# Substitutions in an antibody Fv designed against LgtD

The target is LgtD from Neisseria: MQPLVSVLICAYNVEKYFAQSLSAVVGQTWRNLDILIVDDGSTDGTPAIARRFQEQDGRIRIISNPRNLGFIASLNIGLDELAKSGGGGGIYCAHRCRRYCLPRLD

The starting Fv, numbered sequentially along each chain: VH: QVQLVQSGAEVKKPGASVKVSCKASGYTFTTYLMHWVRQAPGQGLEWMGYIELSTGSTKYHQNFKDRVTMTRDTSISTAYMELSRLRSDDTAVYYCARLGGKGREEDGLAYWGQGTTVTVSS VL: DIVMSQSPSSLSASVGDRVTITCKSSQSLLTRSRNKNSLAWYQQKPGKSPKLLIYWASSRASGVPDRFSGSGSGTDFTLTISSLQPEDFATYYCQQGYIGRTFGQGTKLEIK

Here is the predicted structure of the unmutated complex.
């Protein structure tokens, strides 16, 4: 069994790119993932895309901020939630989300 | 009453392609995924993938991703599965299937087509 | 892929018997969002399409007799038929829905 790796994805108004970003994450060769999406009060199709992926992949969970709180606040919300889950391996985020993107997993 | 009605049996030669149709009725076609599952004679069930009927987005099992194409025509509530470069071990009954509820409310394939027998013989 | 292993591959039993079929997955099926195990059971009779029996590991599908029950969590799951009836002759499949939807290899139930 591969060690658990947590993937934190912060998103705000990225409907144009989000499906591609999530597809890359769910399709990675490392299969044992805890995928936490923090939707930072998006006003476009971003939350609907997140829910579609969640309904198709049991590793995905979503936190929805009540409004746009900003990237740092969203990161902290996500990190606090991951800390509750008991950490194993590393924390990684999807690359190339135009508003809230972190380096590609390597 | 949810119904999934599939096209009739097909006989193909190795190297050919087959396109199986699945016409849905009794529900709002585009609000669900359509799954495709096959079963070779005397064998178990093998999940092939799904198509999201509103967008056409697909997810294919690795064993089929190079040869399968799933499409749909929303104007006639019909999903399609095309398998190319057929081999004799593609001989199987092919089913379309849908989950019992929206999303994962009933997280199981509650509705199945009657099956389409595809025979690949040299 | 998540590998689903069923046991036994076949069995024979008499009407009235309690029958237990097991299914093991290569990883946990406990979904993060619903805190439920994405495991389903199907019955298939010769020449027929599969019929959904159980979803979410233990919820009976509509119209399924209450002699069918599902239990288990994580990686270990069980289908139980509490009092076997003649119409229960079939092949039974488990299926995970955690990532994709893959089936176990099946268990053929023969009635003596």
């Amino acid at each position: 069994m591969q060690p658990l790796v947590s993937v934190l994805i912060c998103a705000y108004n990225v409907e144009k790119y989000f499906a591609q970003s999530l597809s890359a994450v769910v399709g990675q060769t490392w299969r044992n993932l805890d995928i936490l999406i923090v939707d930072d009060g998006s006003t476009d199709g971003t939350p609907a895309i997140a829910r579609r992926f969640q309904e198709q992949d049991g590793r995905i969970r979503i936190i929805s901020n009540p409004r746009n709180l900003g990237f740092i606040a969203s990161l902290n919300i996500g990190l606090d939630e991951l800390a509750k889950s008991g950490g194993g391996g590393g924390i990684y985020c999807a690359h190339r989300c135009r508003r809230y993107c972190l380096p590609r997993l390597d | 009453q949810v119904q999934l009605v599939q096209s009739g049996a097909e006989v193909k030669k190795p190297g050919a392609s087959v396109k199986v149709s699945c016409k849905a009725s009794g529900y709002t076609f585009t609000t669900y995924l359509m799954h495709w599952v096959r079963q070779a004679p005397g064998q178990g069930l093998e999940w092939m993938g799904y198509i999201e009927l509103s967008t056409g987005s697909t997810k294919y099992h690795q064993n089929f991703k190079d040869r399968v194409t799933m499409t749909r025509d929303t104007s006639i509530s019909t999903a399609y599965m095309e398998l190319s470069r057929l081999r004799s071990d593609d001989t199987a009954v092919y089913y379309c299937a849908r989950l019992g509820g929206k999303g994962r409310e009933e997280d199981g394939l509650a509705y199945w087509g009657q099956g389409t027998t595809v025979t690949v013989s040299s | 892929d998540i590998v689903m292993s069923q046991s036994p591959s076949s069995l024979s039993a008499s009407v009235g018997d309690r029958v237990t079929i097991t299914c093991k997955s290569s990883q946990s099926l406990l979904t993060r969002s619903r805190n439920k195990n994405s495991l389903a059971w199907y019955q298939q009779k010769p020449g027929k399409s599969p019929k959904l029996l159980i979803y979410w590991a233990s919820s009976r599908a509509s119209g399924v007799p209450d002699r069918f029950s599902g239990s288990g969590s994580g990686t270990d799951f069980t289908l139980t038929i509490s009092s076997l009836q003649p119409e229960d002759f079939a092949t039974y499949y488990c299926q995970q829905g955690y990532i994709g939807r893959t089936f176990g290899q099946g268990t053929k139930l023969e009635i003596k």

All structures and binding effects described here come from computation, and none is an experimental measurement.

## H:Leu99 to His, H:Arg104 to Gly

With histidine in place of H:Leu99 and glycine in place of H:Arg104, predicted binding is reduced relative to the starting design. (H: and L: mark the binder's heavy and light chains; target residues have no prefix.) The leucine has no lasting target contact, while the arginine lies against Glu55 and hydrogen-bonds with it. The mutant cannot be placed reliably on the target, so the cause remains open.

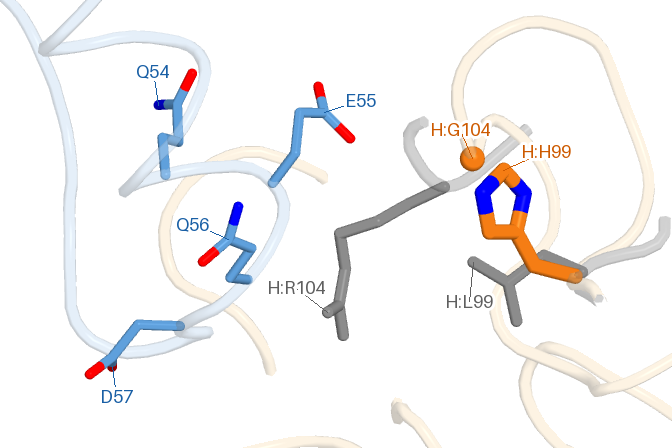
Glycine at H:104 and histidine at H:99 are overlaid on the earlier pose near Gln54 to Asp57, with old side chains gray, new ones orange and target residues blue. In every panel, a dashed line is a polar contact in that particular model; only those that persist from model to model count as bonds in the text.

## L:Arg32 to Ile, L:Gly100 to Leu

Isoleucine in place of L:Arg32 and leucine in place of L:Gly100 greatly reduce predicted binding. The arginine forms a salt bridge with Asp34, rests against Arg59 and Arg61, and shares a backbone hydrogen bond with Gly58; the glycine only grazes Gln56. Isoleucine cannot pair charges and leucine may crowd its loop, though no dependable pose confirms either explanation.

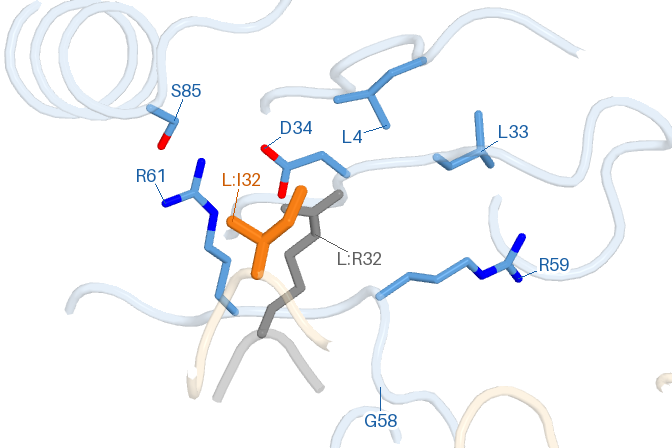
Isoleucine replaces L:Arg32 near Asp34, Gly58, Arg59 and Arg61.

## H:Leu33 to His, H:Gly103 to Asn

Histidine in place of H:Leu33, with asparagine in place of H:Gly103, reduces predicted binding. The leucine sits against Gln56, and the glycine brushes Glu55. A more polar side chain may suit H:33 poorly, but the mutant's placement is too uncertain to tell.

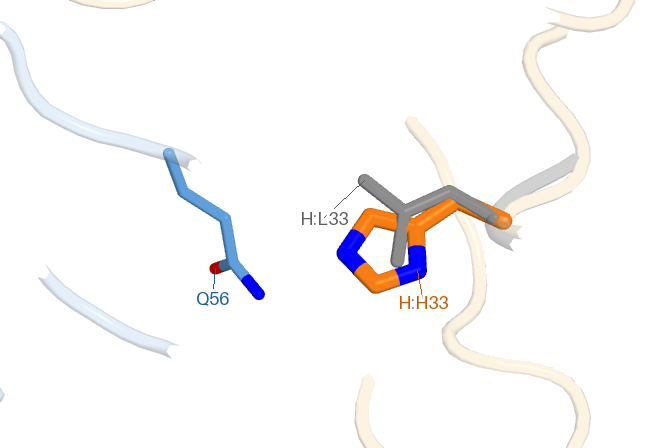
Histidine replaces H:Leu33 beside Gln56, overlaid on the earlier pose.

## H:Leu33 to Phe, H:Arg104 to Gly

With phenylalanine in place of H:Leu33 and glycine in place of H:Arg104, predicted binding is greatly improved. Where leucine reaches only Gln56, the broad ring covers Arg52, Phe53 and Gln56 along a target helix. Glycine gives up the arginine's bonds to Glu55.

The binder also shifts. H:His35 gains a hydrogen bond to Gln56, H:Glu52 packs against Phe53 instead of Arg52, H:Thr55 meets Ala19, and H:Tyr50 leaves Gln56. Fuller coverage of the helix plausibly explains the gain, although neither substitution is tested alone. This mutant becomes the best design so far.

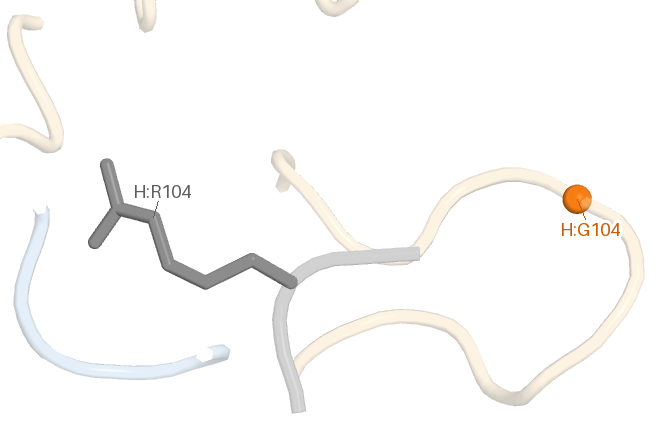
Glycine replaces H:Arg104, with the old binder overlaid on the new pose.

## H:Leu99 to Pro, L:Tyr98 to Leu

Proline in place of H:Leu99 and leucine in place of L:Tyr98 sharply reduce predicted binding. Proline preserves the packing that H:99 now has against Gln56. At L:98, leucine keeps the contact and backbone hydrogen bond with Gly58 but loses Arg59. Aromatic rings pack well against arginine, so that loss may outweigh new hydrogen bonds from H:Gly103 to Glu55 and L:Arg101 to Gln56.

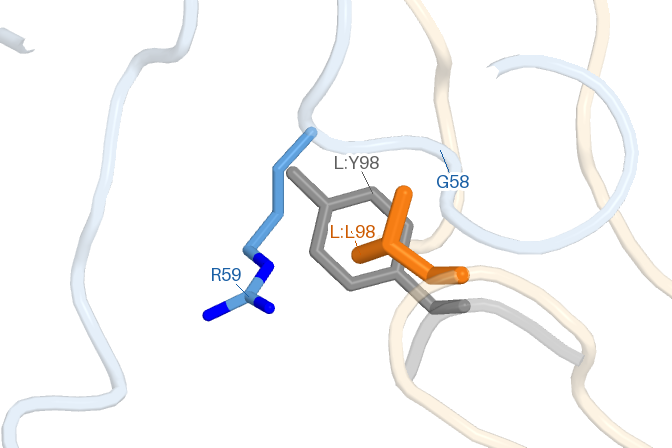
Leucine replaces L:Tyr98 beside Gly58 and Arg59.

## H:Phe33 to Leu, L:Arg32 to Lys

This mutant has leucine in place of H:Phe33 and lysine in place of L:Arg32, and its predicted binding is greatly reduced. No reliable pose emerges. Since L:Arg32 only skims Asp34, Gly58 and Arg61 in the best design so far, removing the ring from the helix is the likelier cause.

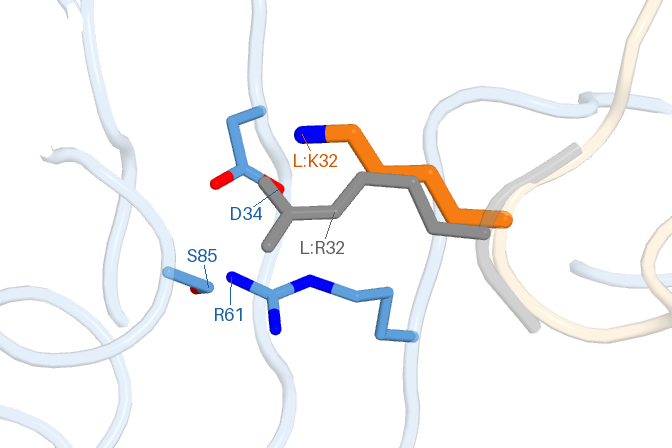
Lysine replaces L:Arg32 near Asp34, Arg61 and Ser85.

## H:Glu52 to Asp, H:Glu105 to Gly

Aspartate in place of H:Glu52 and glycine in place of H:Glu105 improve predicted binding. The shorter acid retains the salt bridge to Arg52 while releasing Phe53. Glycine lightly touches Glu55, where the glutamate had no steady contact. H:Tyr50 regains Gln56, and L:Ser33 loses Arg61. The gain may reflect a better-fitting salt bridge or less negative charge near Glu55. Both substitutions are carried forward.

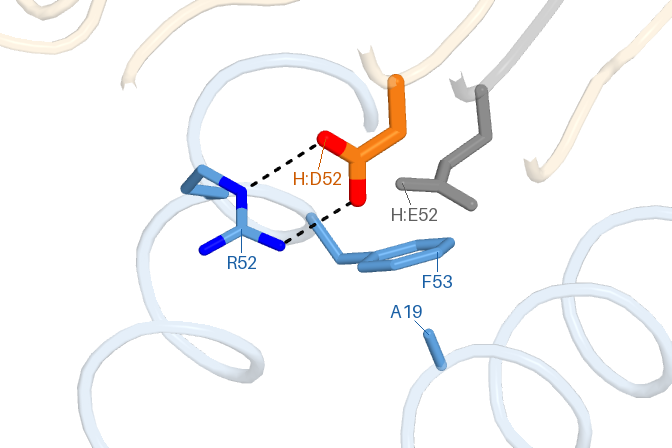
Aspartate replaces H:Glu52 near Ala19, Arg52 and Phe53.

## L:Arg32 to Val, L:Ile99 to Glu

With valine in place of L:Arg32 and glutamate in place of L:Ile99, predicted binding is reduced. In the best design so far, the arginine lies against Asp34, Arg59 and Arg61 and bonds to the Gly58 backbone; valine keeps only Arg61. Glutamate preserves the isoleucine's contact with Arg59 and adds Arg31, apparently too little to make up for valine's short reach.

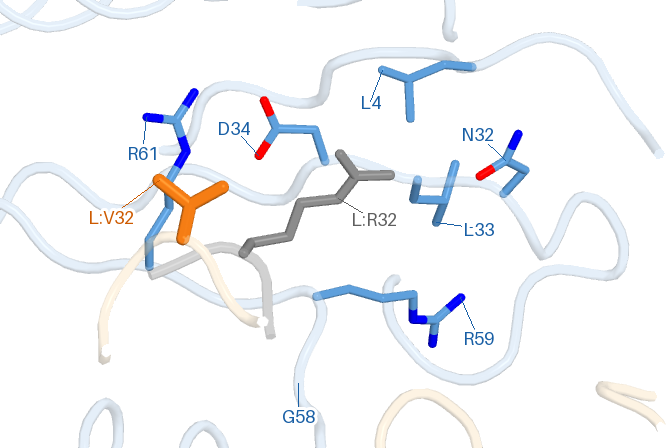
Valine replaces L:Arg32 near Asp34, Gly58, Arg59 and Arg61.

## H:Phe33 to Tyr, L:Tyr98 to Asn

Tyrosine in place of H:Phe33, together with asparagine in place of L:Tyr98, greatly reduces predicted binding. The added hydroxyl may fit badly among Arg52, Phe53 and Gln56, and asparagine offers no ring to Gly58 and Arg59. Both ideas rest on the old contacts, because the mutant has no trustworthy pose.

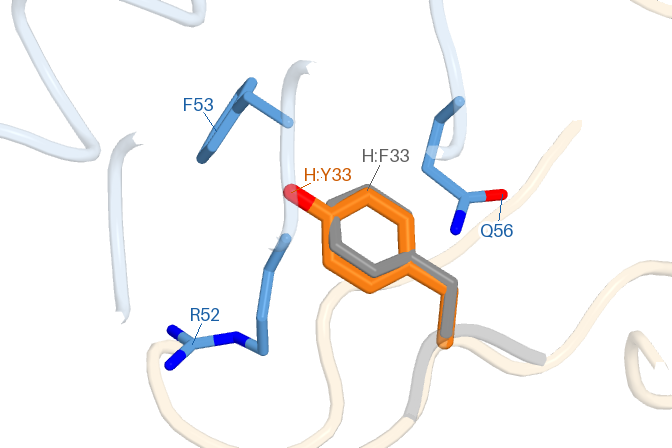
Tyrosine replaces H:Phe33 near Arg52, Phe53 and Gln56, overlaid on the earlier pose.

## H:Thr30 to Gln, L:Tyr98 to Trp

Glutamine in place of H:Thr30 and tryptophan in place of L:Tyr98 reduce predicted binding. Glutamine loses a marginal contact with Arg52. Tryptophan maintains the tyrosine's backbone bond and its packing against Gly58 and Arg59, while L:Arg32 gains a hydrogen bond to Asn32 and L:Ile99 reaches Arg31. These contacts do not explain the decline.

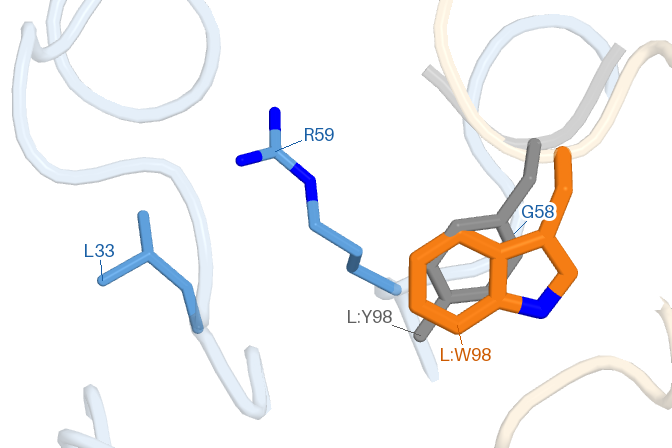
Tryptophan replaces L:Tyr98 near the target's Leu33, Gly58 and Arg59.

## H:Tyr50 to Val, L:Thr31 to Asn

Given valine in place of H:Tyr50 and asparagine in place of L:Thr31, predicted binding is strongly reduced. Each position keeps its partner, Gln56 and Gly58 respectively, but the binder moves. H:Phe33 loses Phe53, H:His35 its hydrogen bond to Gln56, and H:Asp52 its salt bridge to Arg52. New contacts with Arg52, Glu55 and Gln56 do not appear to compensate, suggesting that one or both original residues help set the binder's orientation.

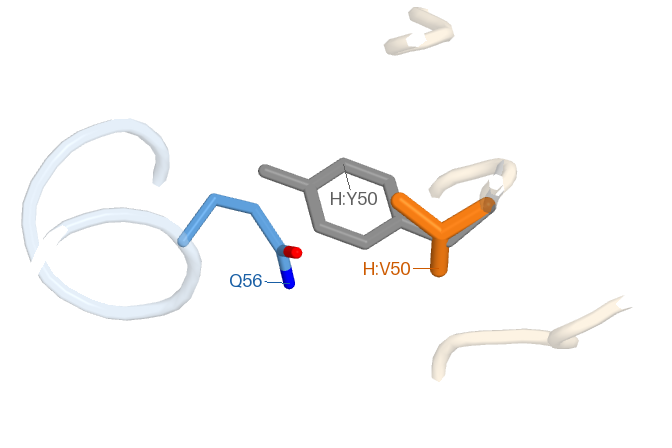
Valine replaces H:Tyr50 beside Gln56, with the old binder overlaid on the new pose.

## H:Gly104 to Leu, L:Gly97 to Glu

Leucine in place of H:Gly104 and glutamate in place of L:Gly97 reduce predicted binding. Both positions stay in faint contact: H:104 with Glu55 and now Arg51, and L:97 with Gln56 and Gly58. H:Leu99 gains packing against Glu55 and L:Ser33 against Arg61, so the contacts offer no clear cause.

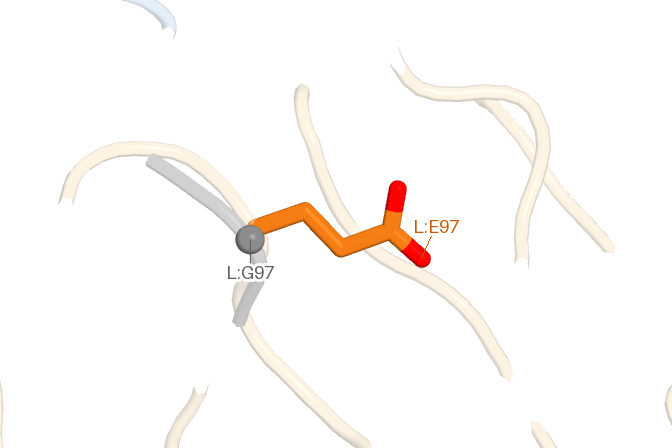
Glutamate replaces L:Gly97.

## L:Thr31 to Leu, L:Tyr98 to Glu

With leucine in place of L:Thr31 and glutamate in place of L:Tyr98, predicted binding is greatly reduced. Both original residues press against Gly58, whose lack of a side chain allows a close approach. The replacements may spoil that fit, though the mutant's position is unresolved. Offering an acid to nearby Arg59 does not rescue this pair.

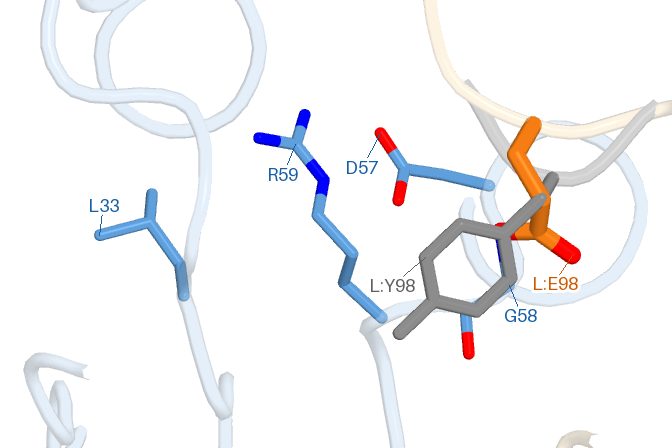
Glutamate replaces L:Tyr98 near Asp57, Gly58 and Arg59, overlaid on the earlier pose.

## H:Gly104 to Arg, L:Tyr98 to Arg

Arginine in place of both H:Gly104 and L:Tyr98 sharply reduces predicted binding. H:104 gains a backbone hydrogen bond to Glu55. L:98 keeps its backbone bond but no longer packs against Gly58 or Arg59, and L:Arg32 leaves Asp34 while bonding to Ser85. Lost ring packing, perhaps with repulsion from Arg59, is a likely contributor.

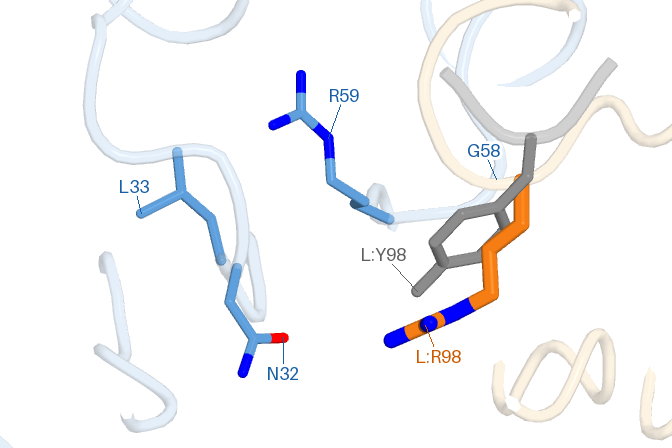
Arginine replaces L:Tyr98 near Gly58 and Arg59.

## H:Gly104 to Tyr, L:Arg32 to Lys

Tyrosine in place of H:Gly104 and lysine in place of L:Arg32 leave predicted binding essentially unchanged. The tyrosine finds no steady partner, where glycine grazed Glu55. Lysine loses the Gly58 bond and the Arg59 contact, but forms a salt bridge with Asp34 and stays against the like-charged Arg61. Gains and losses may cancel, and neither substitution is kept.

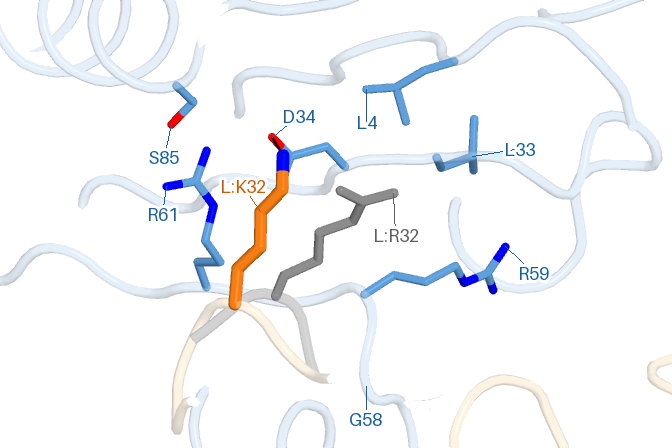
Lysine replaces L:Arg32 near Asp34, Gly58, Arg59 and Arg61.

## H:Thr31 to Asp, H:Ser57 to Val

With aspartate in place of H:Thr31 and valine in place of H:Ser57, predicted binding is improved. Serine only skims Ala19, Gln20, Ser23 and Phe53, whereas valine settles against Ala19 and Phe53, a nonpolar patch suited to its methyl groups. Aspartate, like threonine, scarcely reaches Arg52, though its charge may help at a distance. Packing against Arg61 passes from L:Arg32 to L:Ser33. Both substitutions enter the best design so far.

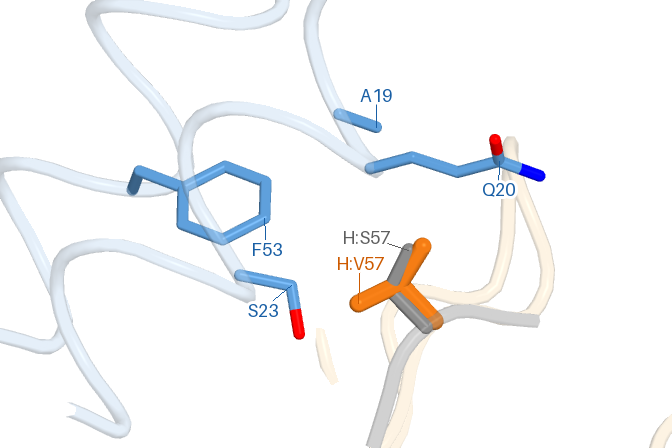
Valine replaces H:Ser57 near Ala19, Gln20, Ser23 and Phe53.

## H:Leu99 to His, L:Tyr98 to Val

Histidine in place of H:Leu99 and valine in place of L:Tyr98 greatly reduce predicted binding. Histidine turns light contacts with Glu55 and Gln56 into packing and hydrogen-bonds to Gln56. Valine, however, retains only the backbone bond to Gly58, and L:Arg32 loses its hold on the target's Leu33, Gly58 and Arg59. The light-chain losses seem to outweigh the heavy-chain gains.

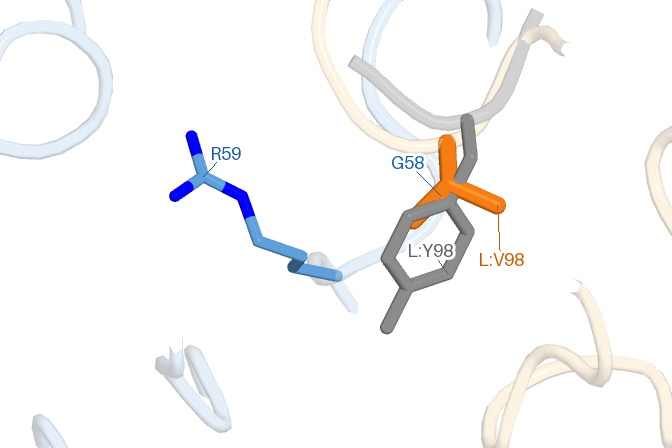
Valine replaces L:Tyr98 beside Gly58 and Arg59.

## H:Asp52 to Gln, H:Gly105 to Phe

This mutant carries glutamine in place of H:Asp52 and phenylalanine in place of H:Gly105, and predicted binding is strongly reduced. Neutral glutamine loses the Arg52 salt bridge and merely brushes Ala19 and Phe53. H:Ser54 also loses its hydrogen bond to Arg52, and H:Val57 leaves Phe53. Phenylalanine, like glycine, only grazes Glu55, so disruption around Arg52 is the more plausible cause.

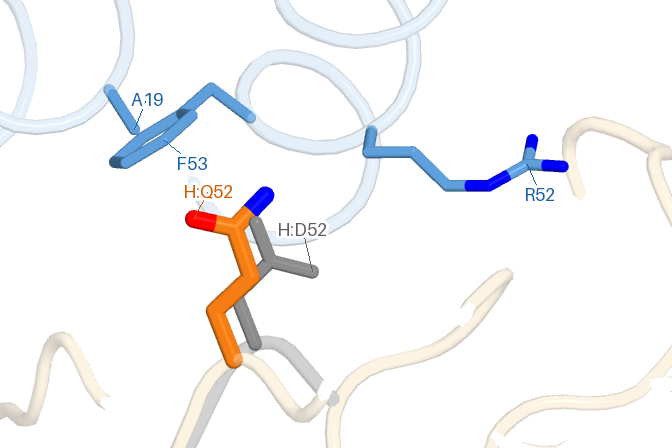
Glutamine replaces H:Asp52 near Ala19, Arg52 and Phe53.

## What the predictions favor against LgtD

The best design overall carries H:Asp31, H:Phe33, H:Asp52, H:Val57, H:Gly104 and H:Gly105. Its interface is modelled with confidence, and its predicted binding is greatly improved over the start.

Its sequence is: VH: QVQLVQSGAEVKKPGASVKVSCKASGYTFTDYFMHWVRQAPGQGLEWMGYIDLSTGVTKYHQNFKDRVTMTRDTSISTAYMELSRLRSDDTAVYYCARLGGKGGGEDGLAYWGQGTTVTVSS VL: DIVMSQSPSSLSASVGDRVTITCKSSQSLLTRSRNKNSLAWYQQKPGKSPKLLIYWASSRASGVPDRFSGSGSGTDFTLTISSLQPEDFATYYCQQGYIGRTFGQGTKLEIK

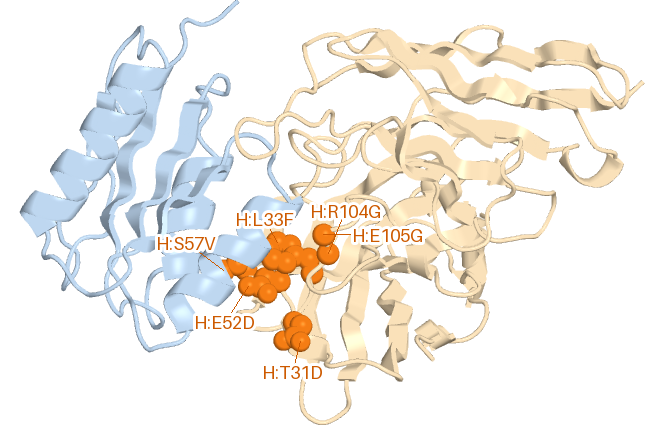
The whole complex shows the target in pale blue and the binder in pale orange, with side chains that differ from the start as orange spheres.

Because the substitutions come in pairs, preferences at single positions are inferences. On the heavy chain, the predictions favor phenylalanine at H:33 across Arg52, Phe53 and Gln56, with H:His35 and H:Tyr50 also holding Gln56. They favor a short acid at H:52 for Arg52, supported by H:Ser54, and a small nonpolar side chain at H:57 for Ala19 and Phe53. Glycine suffices at H:104 and H:105.

On the light chain, they favor tyrosine at L:98 against Gly58 and Arg59, with L:Thr31 also beside Gly58. Every mutant without an aromatic ring at L:98 fares far worse, and the tryptophan mutant suffers less. A long, positively charged side chain suits L:32 near Asp34. L:Ile99 covers Arg59, and L:Arg34, which is never varied, pairs with Glu55.

The predictions argue against removing the rings at H:33, H:50 and L:98, neutralizing H:52, or putting a short, branched side chain at L:32. In these mutants, extra contacts elsewhere do not make up for such changes.